# Reshaping a minibinder against an InaA family kinase

Our target was a lipopolysaccharide kinase InaA family protein from Aliarcobacter, possibly a single domain of it: MYTFFKKSKAQKSYEYALKINEFTPKPIGFIEFYKYGLLDESYFLSEKFDYNFTIREPLLDINFPNKNEILKSFAKFTFDLHQAGIFHFDYSPGNILIKEENNNFIFKIVDINRMKFFDLELDDRLKNFSKLWAKDDDLKIIIKEYAKFLKVDENELITRAINFSHKHKAKINLKKRLKGKKVVD

We began with this 67-residue minibinder: QETETYYYTSDELGPGTSAELTVTRTDDGVSITVTLDIDASDDDLDDEAKEEAMQKLFDKALKLIEQ

Predicted structure:
């Protein structure tokens, strides 16, 4: 006799956190609630990561302290993530935590239950930056540094990444206009 | 891998409510499965009482994780 169980969001987050190690806060465990044999609620628990800000703050404030250094370090972090075959499905600013320590920037990602693991092709890598909603100038800084690690021409990568970013913004802004919501860049 | 099971009855959780907490501990961490049994025919229980039982169980699970 066989019982089929789907893994919860919390169990996935726990297992993925164990798999991706230093890229995310250290996992502690998870809790699952079942009612009538069905999963009801689940909770993933990790060690508190005492971060100072997210990538959102440097991306929104042109005068953010050490902005260029942060964006370059972020490019390295993202390259290392991609080299490990890790594709974060929701790579948005609120999910990228930053701790400043001893003139270094430590990055960890959260909201990891929908991640995918495969050998990322160039388009996958560049599309992953689109959910940042970065302005073109900031995206250029990030991709210029990223391109150094791939040993690929930076101008082609920058052009492609900006195109993916614009397509994402246009898609979401069109949906907002159809719903009568405010459009932001 | 170590597994422990804890049982809570209506005396602790309120009328029509019981639960089983299964704790699994490994070298990597802790998982807890809470199997909650609320008598479905006892819909007279108000939402506040049901949420209080859920909160009690969540607090018990957190305590077991923190051990």
């Amino acid at each position: 006799m066989y019982t089929f169980f789907k893994k919860s969001k919390a169990q996935k987050s726990y297992e993925y956190a164990l798999k991706i190690n230093e890229f995310t806060p250290k996992p502690i465990g998870f809790i699952e609630f079942y009612k009538y044999g069905l999963l009801d609620e689940s909770y993933f628990l990790s060690e508190k990561f005492d971060y100072n800000f997210t990538i959102r703050e440097p991306l929104l404030d042109i005068n953010f302290p050490n902005k260029n250094e942060i964006l370059k370090s972020f490019a390295k972090f993202t390259f290392d993530l991609h080299q490990a075959g890790i594709f974060h499905f929701d790579y948005s600013p609120g999910n990228i935590l930053i701790k400043e320590e001893n003139n270094n920037f430590i990055f960890k990602i959260v909201d990891i239950n929908r991640m995918k693991f495969f050998d990322l092709e160039l388009d996958d890598r560049l599309k992953n930056f689109s959910k940042l909603w970065a302005k073109d100038d900031d995206l250029k800084i990030i991709i210029k540094e990223y391109a150094k690690f791939l040993k690929v021409d930076e101008n082609e990568l920058i052009t492609r990444a900006i195109n993916f970013s614009h397509k994402h913004k246009a898609k979401i802004n069109l949906k907002k206009r159809l719903k009568g919501k405010k459009v932001v860049d | 891998q170590e597994t422990e099971t804890y049982y809570y009855t209506s005396d602790e959780l309120g009328p029509g409510t019981s639960a089983e907490l299964t704790v699994t501990r490994t070298d990597d961490g802790v998982s807890i499965t809470v199997t909650l049994d609320i008598d479905a025919s006892d819909d007279d229980l108000d939402d506040e009482a049901k949420e209080e039982a859920m909160q009690k169980l969540f607090d018990k699970a957190l305590k077991l994780i923190e051990q």

The site centred on a target strand running from I28 to K35, with Y43, L45 and the helical residues Y14 and L18 nearby. The binder laid its third strand alongside, pairing backbone to backbone through V30, I32, V34 and L36. Its helix set M54, L57, F58, A61 and I65 against a hydrophobic patch formed by target I31, F33, Y43 and L45.

Every structure and outcome here was predicted by computation, and none was measured. Each mutant was built on the running best and compared with it.

## A40S

Once A40S was introduced, the predicted interaction stayed essentially unaltered. The alanine, in a binder loop, had made no lasting contact, while the serine rested against target Y36. That extra touch apparently counted for little, and the starting design remained the running best.

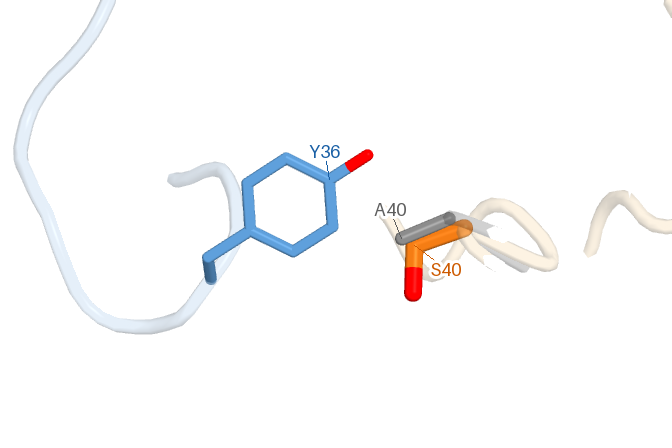
A40S beside target Y36, with the old side chain in gray, the new one in orange and the target in blue. These views use one predicted model apiece and draw its polar contacts as dashes; the discussion ignores those that don't recur across predictions.

## D39L/F58L/A61W

For D39L/F58L/A61W, the computed call was far worse. Binder D39 had no stable partner, but on the helix, F58 had lain against target I31, F33 and Y43, and A61 against I31. The mutant could not be placed reliably. Tryptophan may have crowded the patch while leucine covered less of it, though neither swap was tested alone.

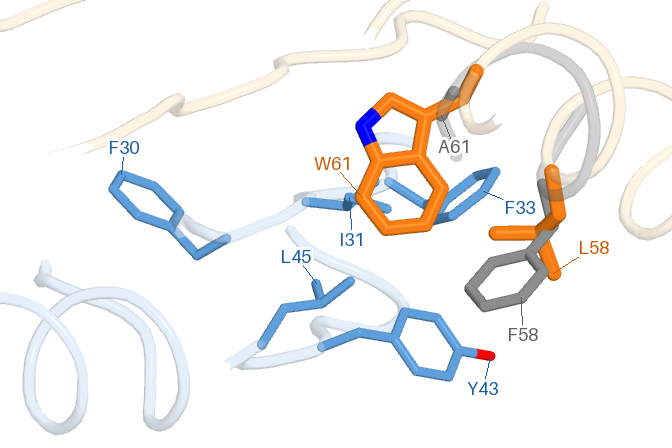
A61W and F58L, overlaid on the earlier pose, with target F30, I31, F33, Y43 and L45.

## L36F/A40L

What happened to predicted binding with L36F/A40L was that it stayed put. On the binder's third strand, phenylalanine kept leucine's backbone bond to target Y34 and its contact with K35, and added packing against F33 and Y34. The loop leucine at 40 found no regular partner. There seemed to be room for a ring at 36, but neither swap was kept.

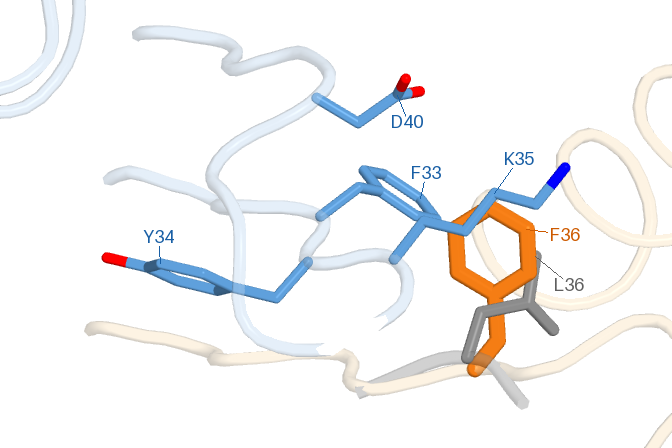
L36F with target F33, Y34, K35 and D40.

## D28I

The model said D28I weakened the interface. In this binder loop, aspartate and isoleucine both touched target L18 and made a backbone hydrogen bond to Y14, so the contacts did not explain the loss. Perhaps the short, polar aspartate suited the loop's shape better.

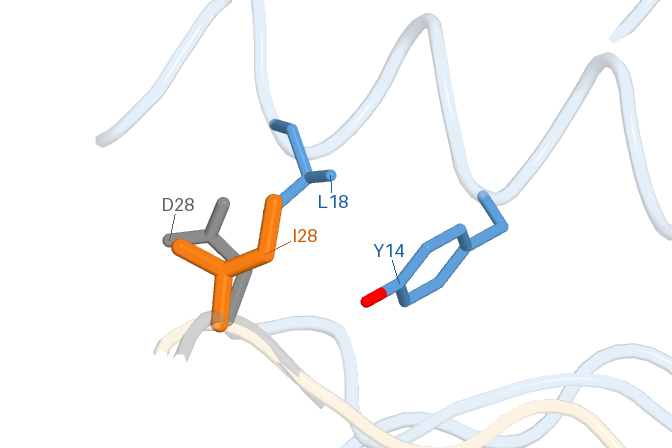
D28I near target Y14 and L18.

## S31A

The S31A mutant was predicted to bind more avidly than the running best. Both side chains sat on the binder's pairing strand, against target F30. Removing the hydroxyl plausibly gave that aromatic ring a small, nonpolar neighbour that was easier to strip of water. S31A was carried forward.

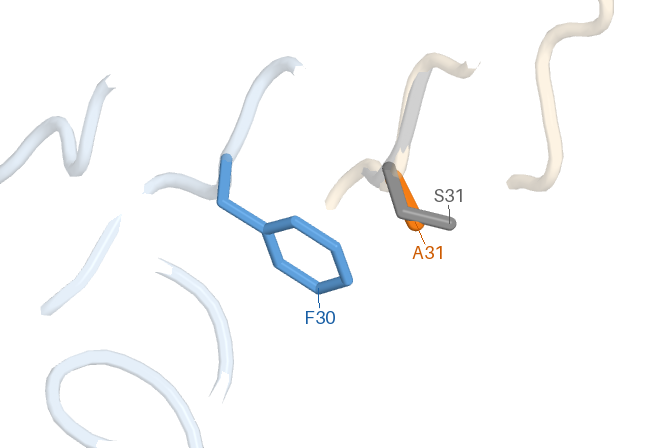
S31A next to target F30.

## T33N

Once T33N went in, the modelled interaction weakened. Asparagine met target Y34 just as threonine had, so no lost contact accounted for the result. Threonine branches close to the backbone and favors strands, and it may have held the binder's pairing edge in better shape.

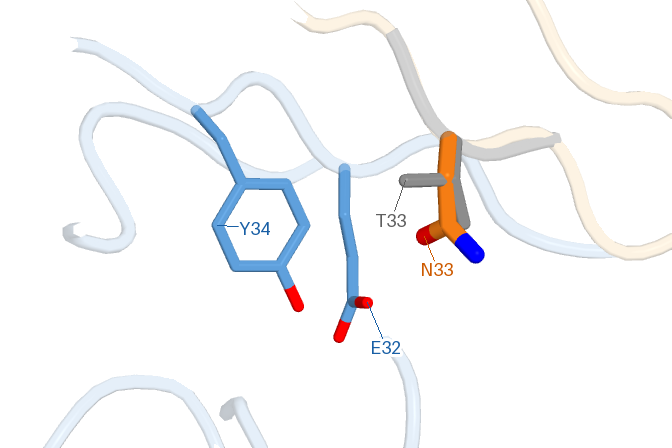
T33N with target E32 and Y34.

## D28I/I32R/L36Y

On D28I/I32R/L36Y, the prediction came back far worse. Binder D28 had touched target L18, while I32 and L36 had paired with the target strand and leaned on its I31 and K35, respectively. No trustworthy arrangement emerged for the mutant. A charge beside hydrophobic target I31 was a plausible cause, but D28I had already hurt on its own.

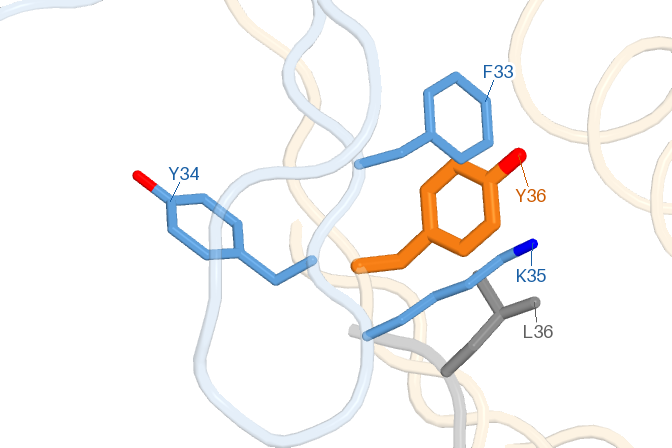
L36Y, superimposed on the earlier pose, with target F33, Y34 and K35.

## F58H/I65L

With F58H/I65L, predicted binding went down sharply. On the binder helix, leucine at 65 kept target I31 and L45 and also reached I28 and G29. Histidine at 58 held on to target F33 and Y43 but lost I31. A smaller, more polar ring on the hydrophobic patch may have cost more than the wider reach at 65 could repay.

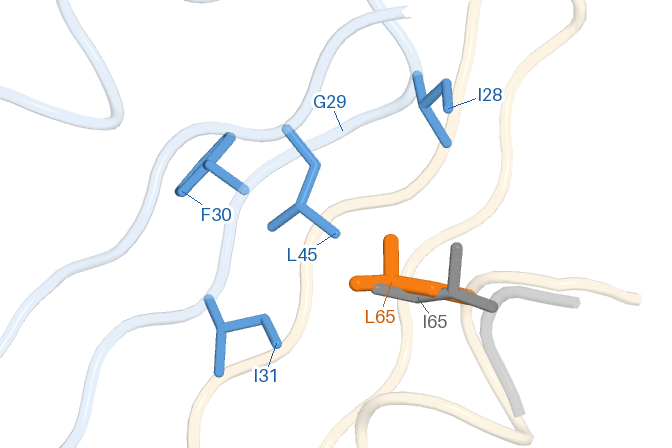
I65L among target I28, G29, F30, I31 and L45.

## A31L/L36G

According to the model, A31L/L36G greatly weakened the interface. Binder A31 had rested on target F30, and L36 had bonded to target Y34 and touched K35. The mutant's position on the target was uncertain. Glycine could have loosened the pairing strand, or leucine could have been too bulky at 31.

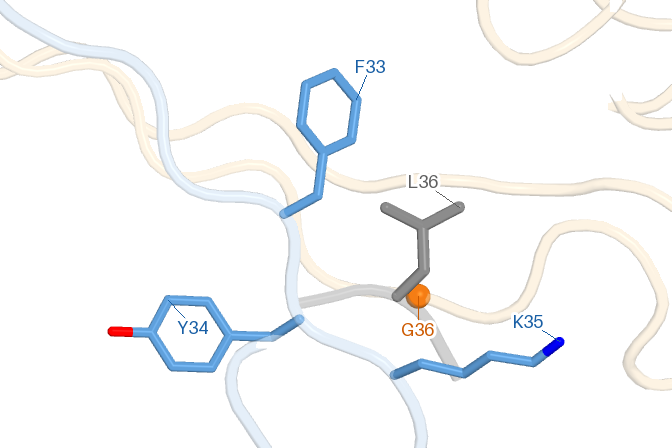
L36G beside target F33, Y34 and K35.

## M54N/I65M

The M54N/I65M mutant was expected to bind more tightly than the running best. At helix position 54, methionine had packed against target F33 and K35, which asparagine only grazed. At 65, methionine kept target I31 and L45 and added I28, G29 and F30. Its long, flexible chain may have fitted that surface better, although the swaps were never separated. Both were carried forward, joining S31A.

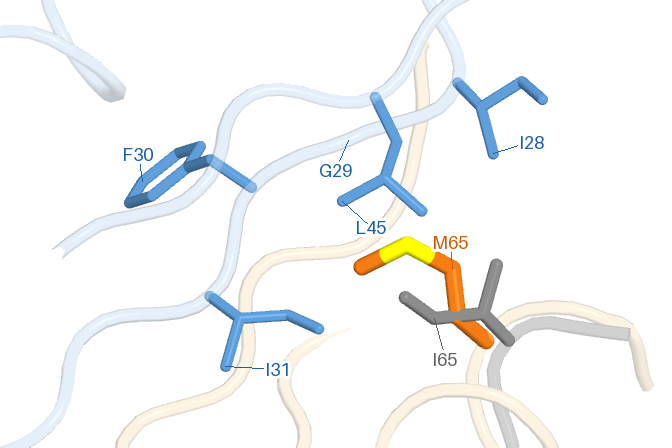
I65M among target I28, G29, F30, I31 and L45.

## K50D

Once K50D was introduced, the computed interaction persisted much as before. Neither lysine nor aspartate at this binder helix position held a contact with the target, which probably explained why reversing the charge mattered so little. The swap was left behind.

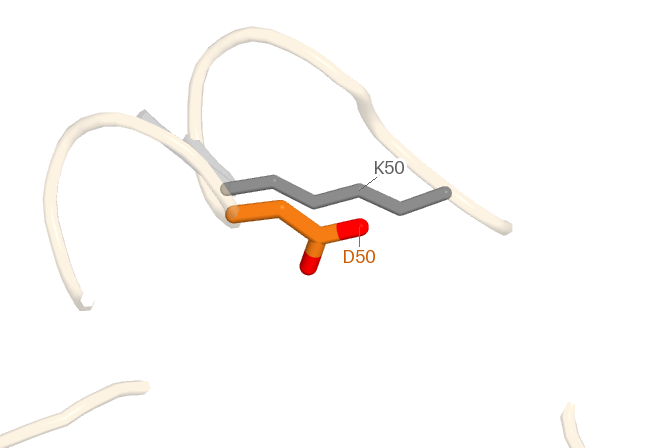
K50D, with no target residue near enough to draw.

## D28E/A31M/V34A

For D28E/A31M/V34A, the model's call was worse. The three binder positions still touched target L18, F30 and F33, respectively, and alanine at 34 kept the backbone pairing. Elsewhere, binder T35 gained target Y34, but binder L36 lost target F33 and binder F58 lost target I31. Trimming the valine may have unsettled the packing between strand and helix, though any of the swaps could have contributed.

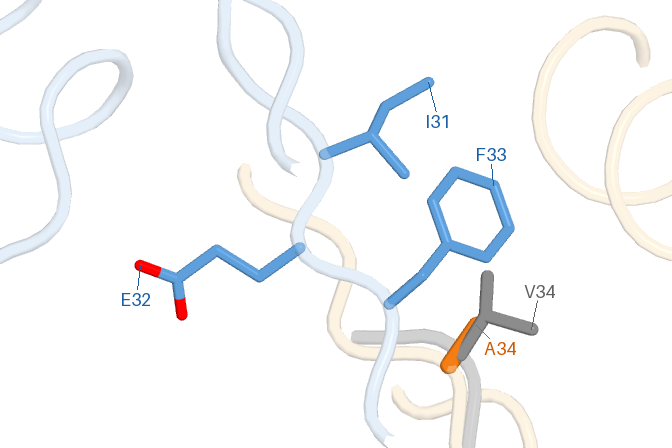
V34A opposite target I31, E32 and F33.

## Y7D/T9D/E66L

What happened with Y7D/T9D/E66L was that predicted binding went up. Binder positions 7, in the first strand, and 9, in a loop, had no consistent target contact before or after. Neither had E66 on the helix, but leucine there reached target I28. That hydrophobic pairing was the simplest explanation, although the aspartates might have helped indirectly. All three swaps entered the running best.

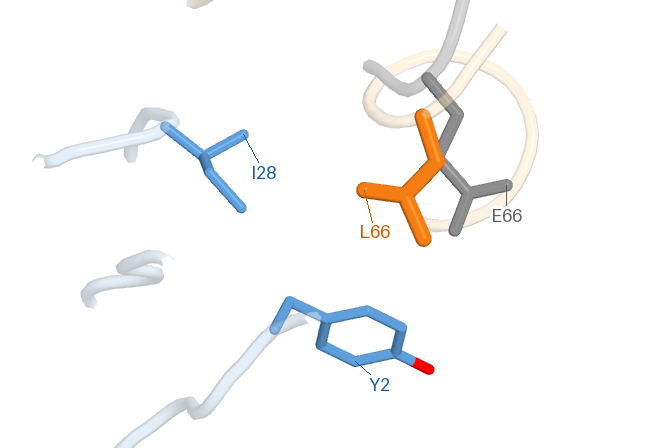
E66L with target Y2 and I28.

## I32E/L36V/L66I

The model said I32E/L36V/L66I severely weakened the interface. The original side chains had met target I31, K35 and I28, respectively, and the mutant had no dependable placement. As with the earlier arginine, a charge at binder position 32 may have been poorly tolerated beside the hydrophobic patch, but again other swaps came with it.

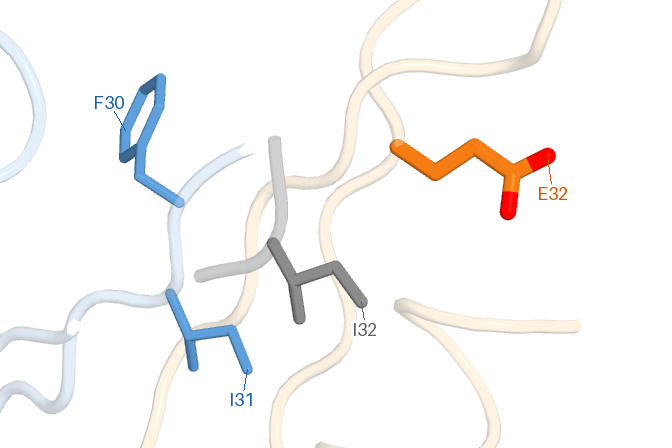
I32E, overlaid on the earlier pose, with target F30 and I31.

## D28W/N54W

The D28W/N54W mutant was predicted to bind far less avidly than the running best. Tryptophan in the binder loop still touched target L18. The one at 54 pressed against target F33 and Y43, where asparagine had only brushed F33 and K35. Meanwhile, binder L57 lost target F33 and binder F58 lost target I31, suggesting that the added bulk had displaced the helix.

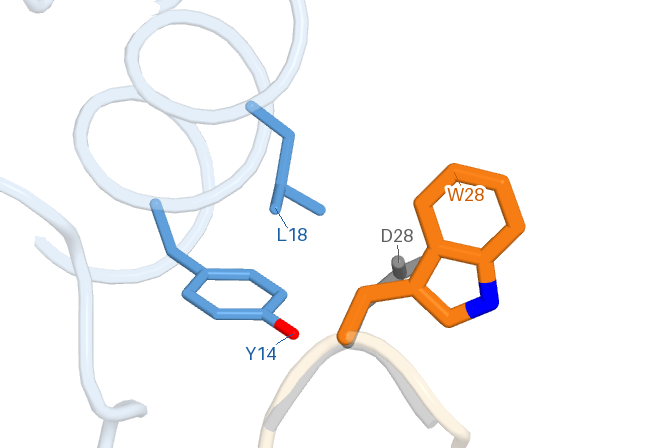
D28W near target Y14 and L18.

## L62N

With L62N in place, the predicted interaction weakened. Both residues only skimmed target I31 and L45, so the contacts offered little explanation. Leucine favors helices more than asparagine does, and it may have steadied the binder helix at the rim of the patch.

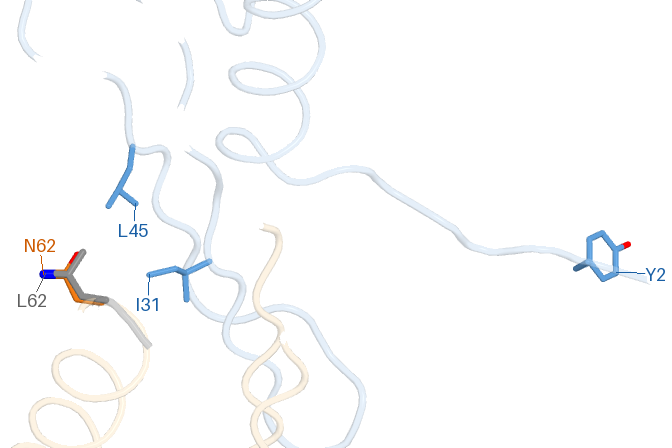
L62N with target Y2, I31 and L45.

## V34A/L62W/L66T

For V34A/L62W/L66T, the computed verdict was worse. Alanine at 34 kept its strand contacts, and tryptophan at 62 settled on target L45, but threonine at 66 gave up target I28. Binder N54 gained a hydrogen bond to target K35 and binder A61 reached target F33, while binder F58 lost target I31. The lost hydrophobic contacts may have outweighed the gains, though no single swap could be blamed.

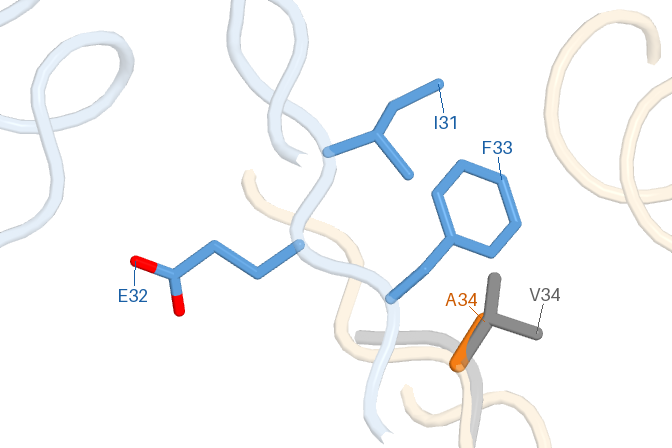
V34A alongside target I31, E32 and F33.

## Y7D/T9D/S31A/M54N/I65M/E66L

The best design overall carried these six swaps, had a confidently modelled interface, and was predicted to be far better than the start: QETETYDYDSDELGPGTSAELTVTRTDDGVAITVTLDIDASDDDLDDEAKEEANQKLFDKALKLMLQ

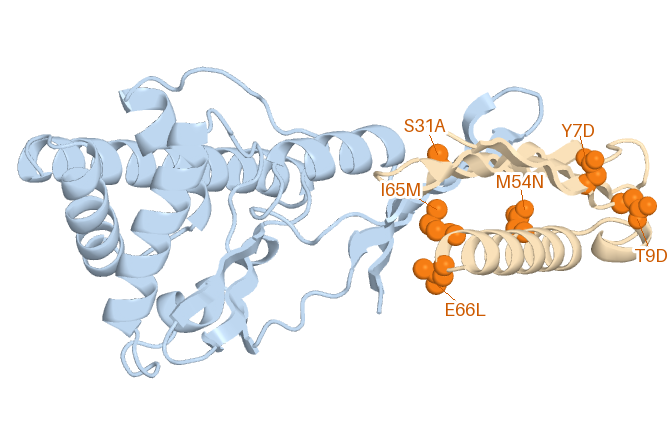
The whole final complex, with the target in pale blue, the binder in pale orange and the side chains that differed from the start as orange spheres.

So what did this target want from a binder? First, the predictions favored a well-formed strand, with binder V30, I32, V34 and L36 pairing along target I28 to Y34. Alanine did better than serine at 31, facing target F30, and threonine did better than asparagine at 33, facing target Y34. Position 36 accepted leucine or phenylalanine, and no replacement tried improved on loop residue D28.

Second, they favored a hydrophobic helix face. Binder L57, F58 and A61 covered the patch around target I31 and F33, with L62 at its edge, while flexible M65 and nonpolar L66 extended the cover to target I28. Position 54 could make do with a modest polar residue.

Finally, the predictions disfavored mutants with a charge at binder position 32, alanine at 34, glycine at 36, a smaller residue at 58, or tryptophan at 54, 61 or 62, though all of these came in combination with other swaps. Added contacts alone were a poor guide: every mutant seen to lose the contact between binder F58 and target I31 was predicted to bind less well, whatever it gained elsewhere.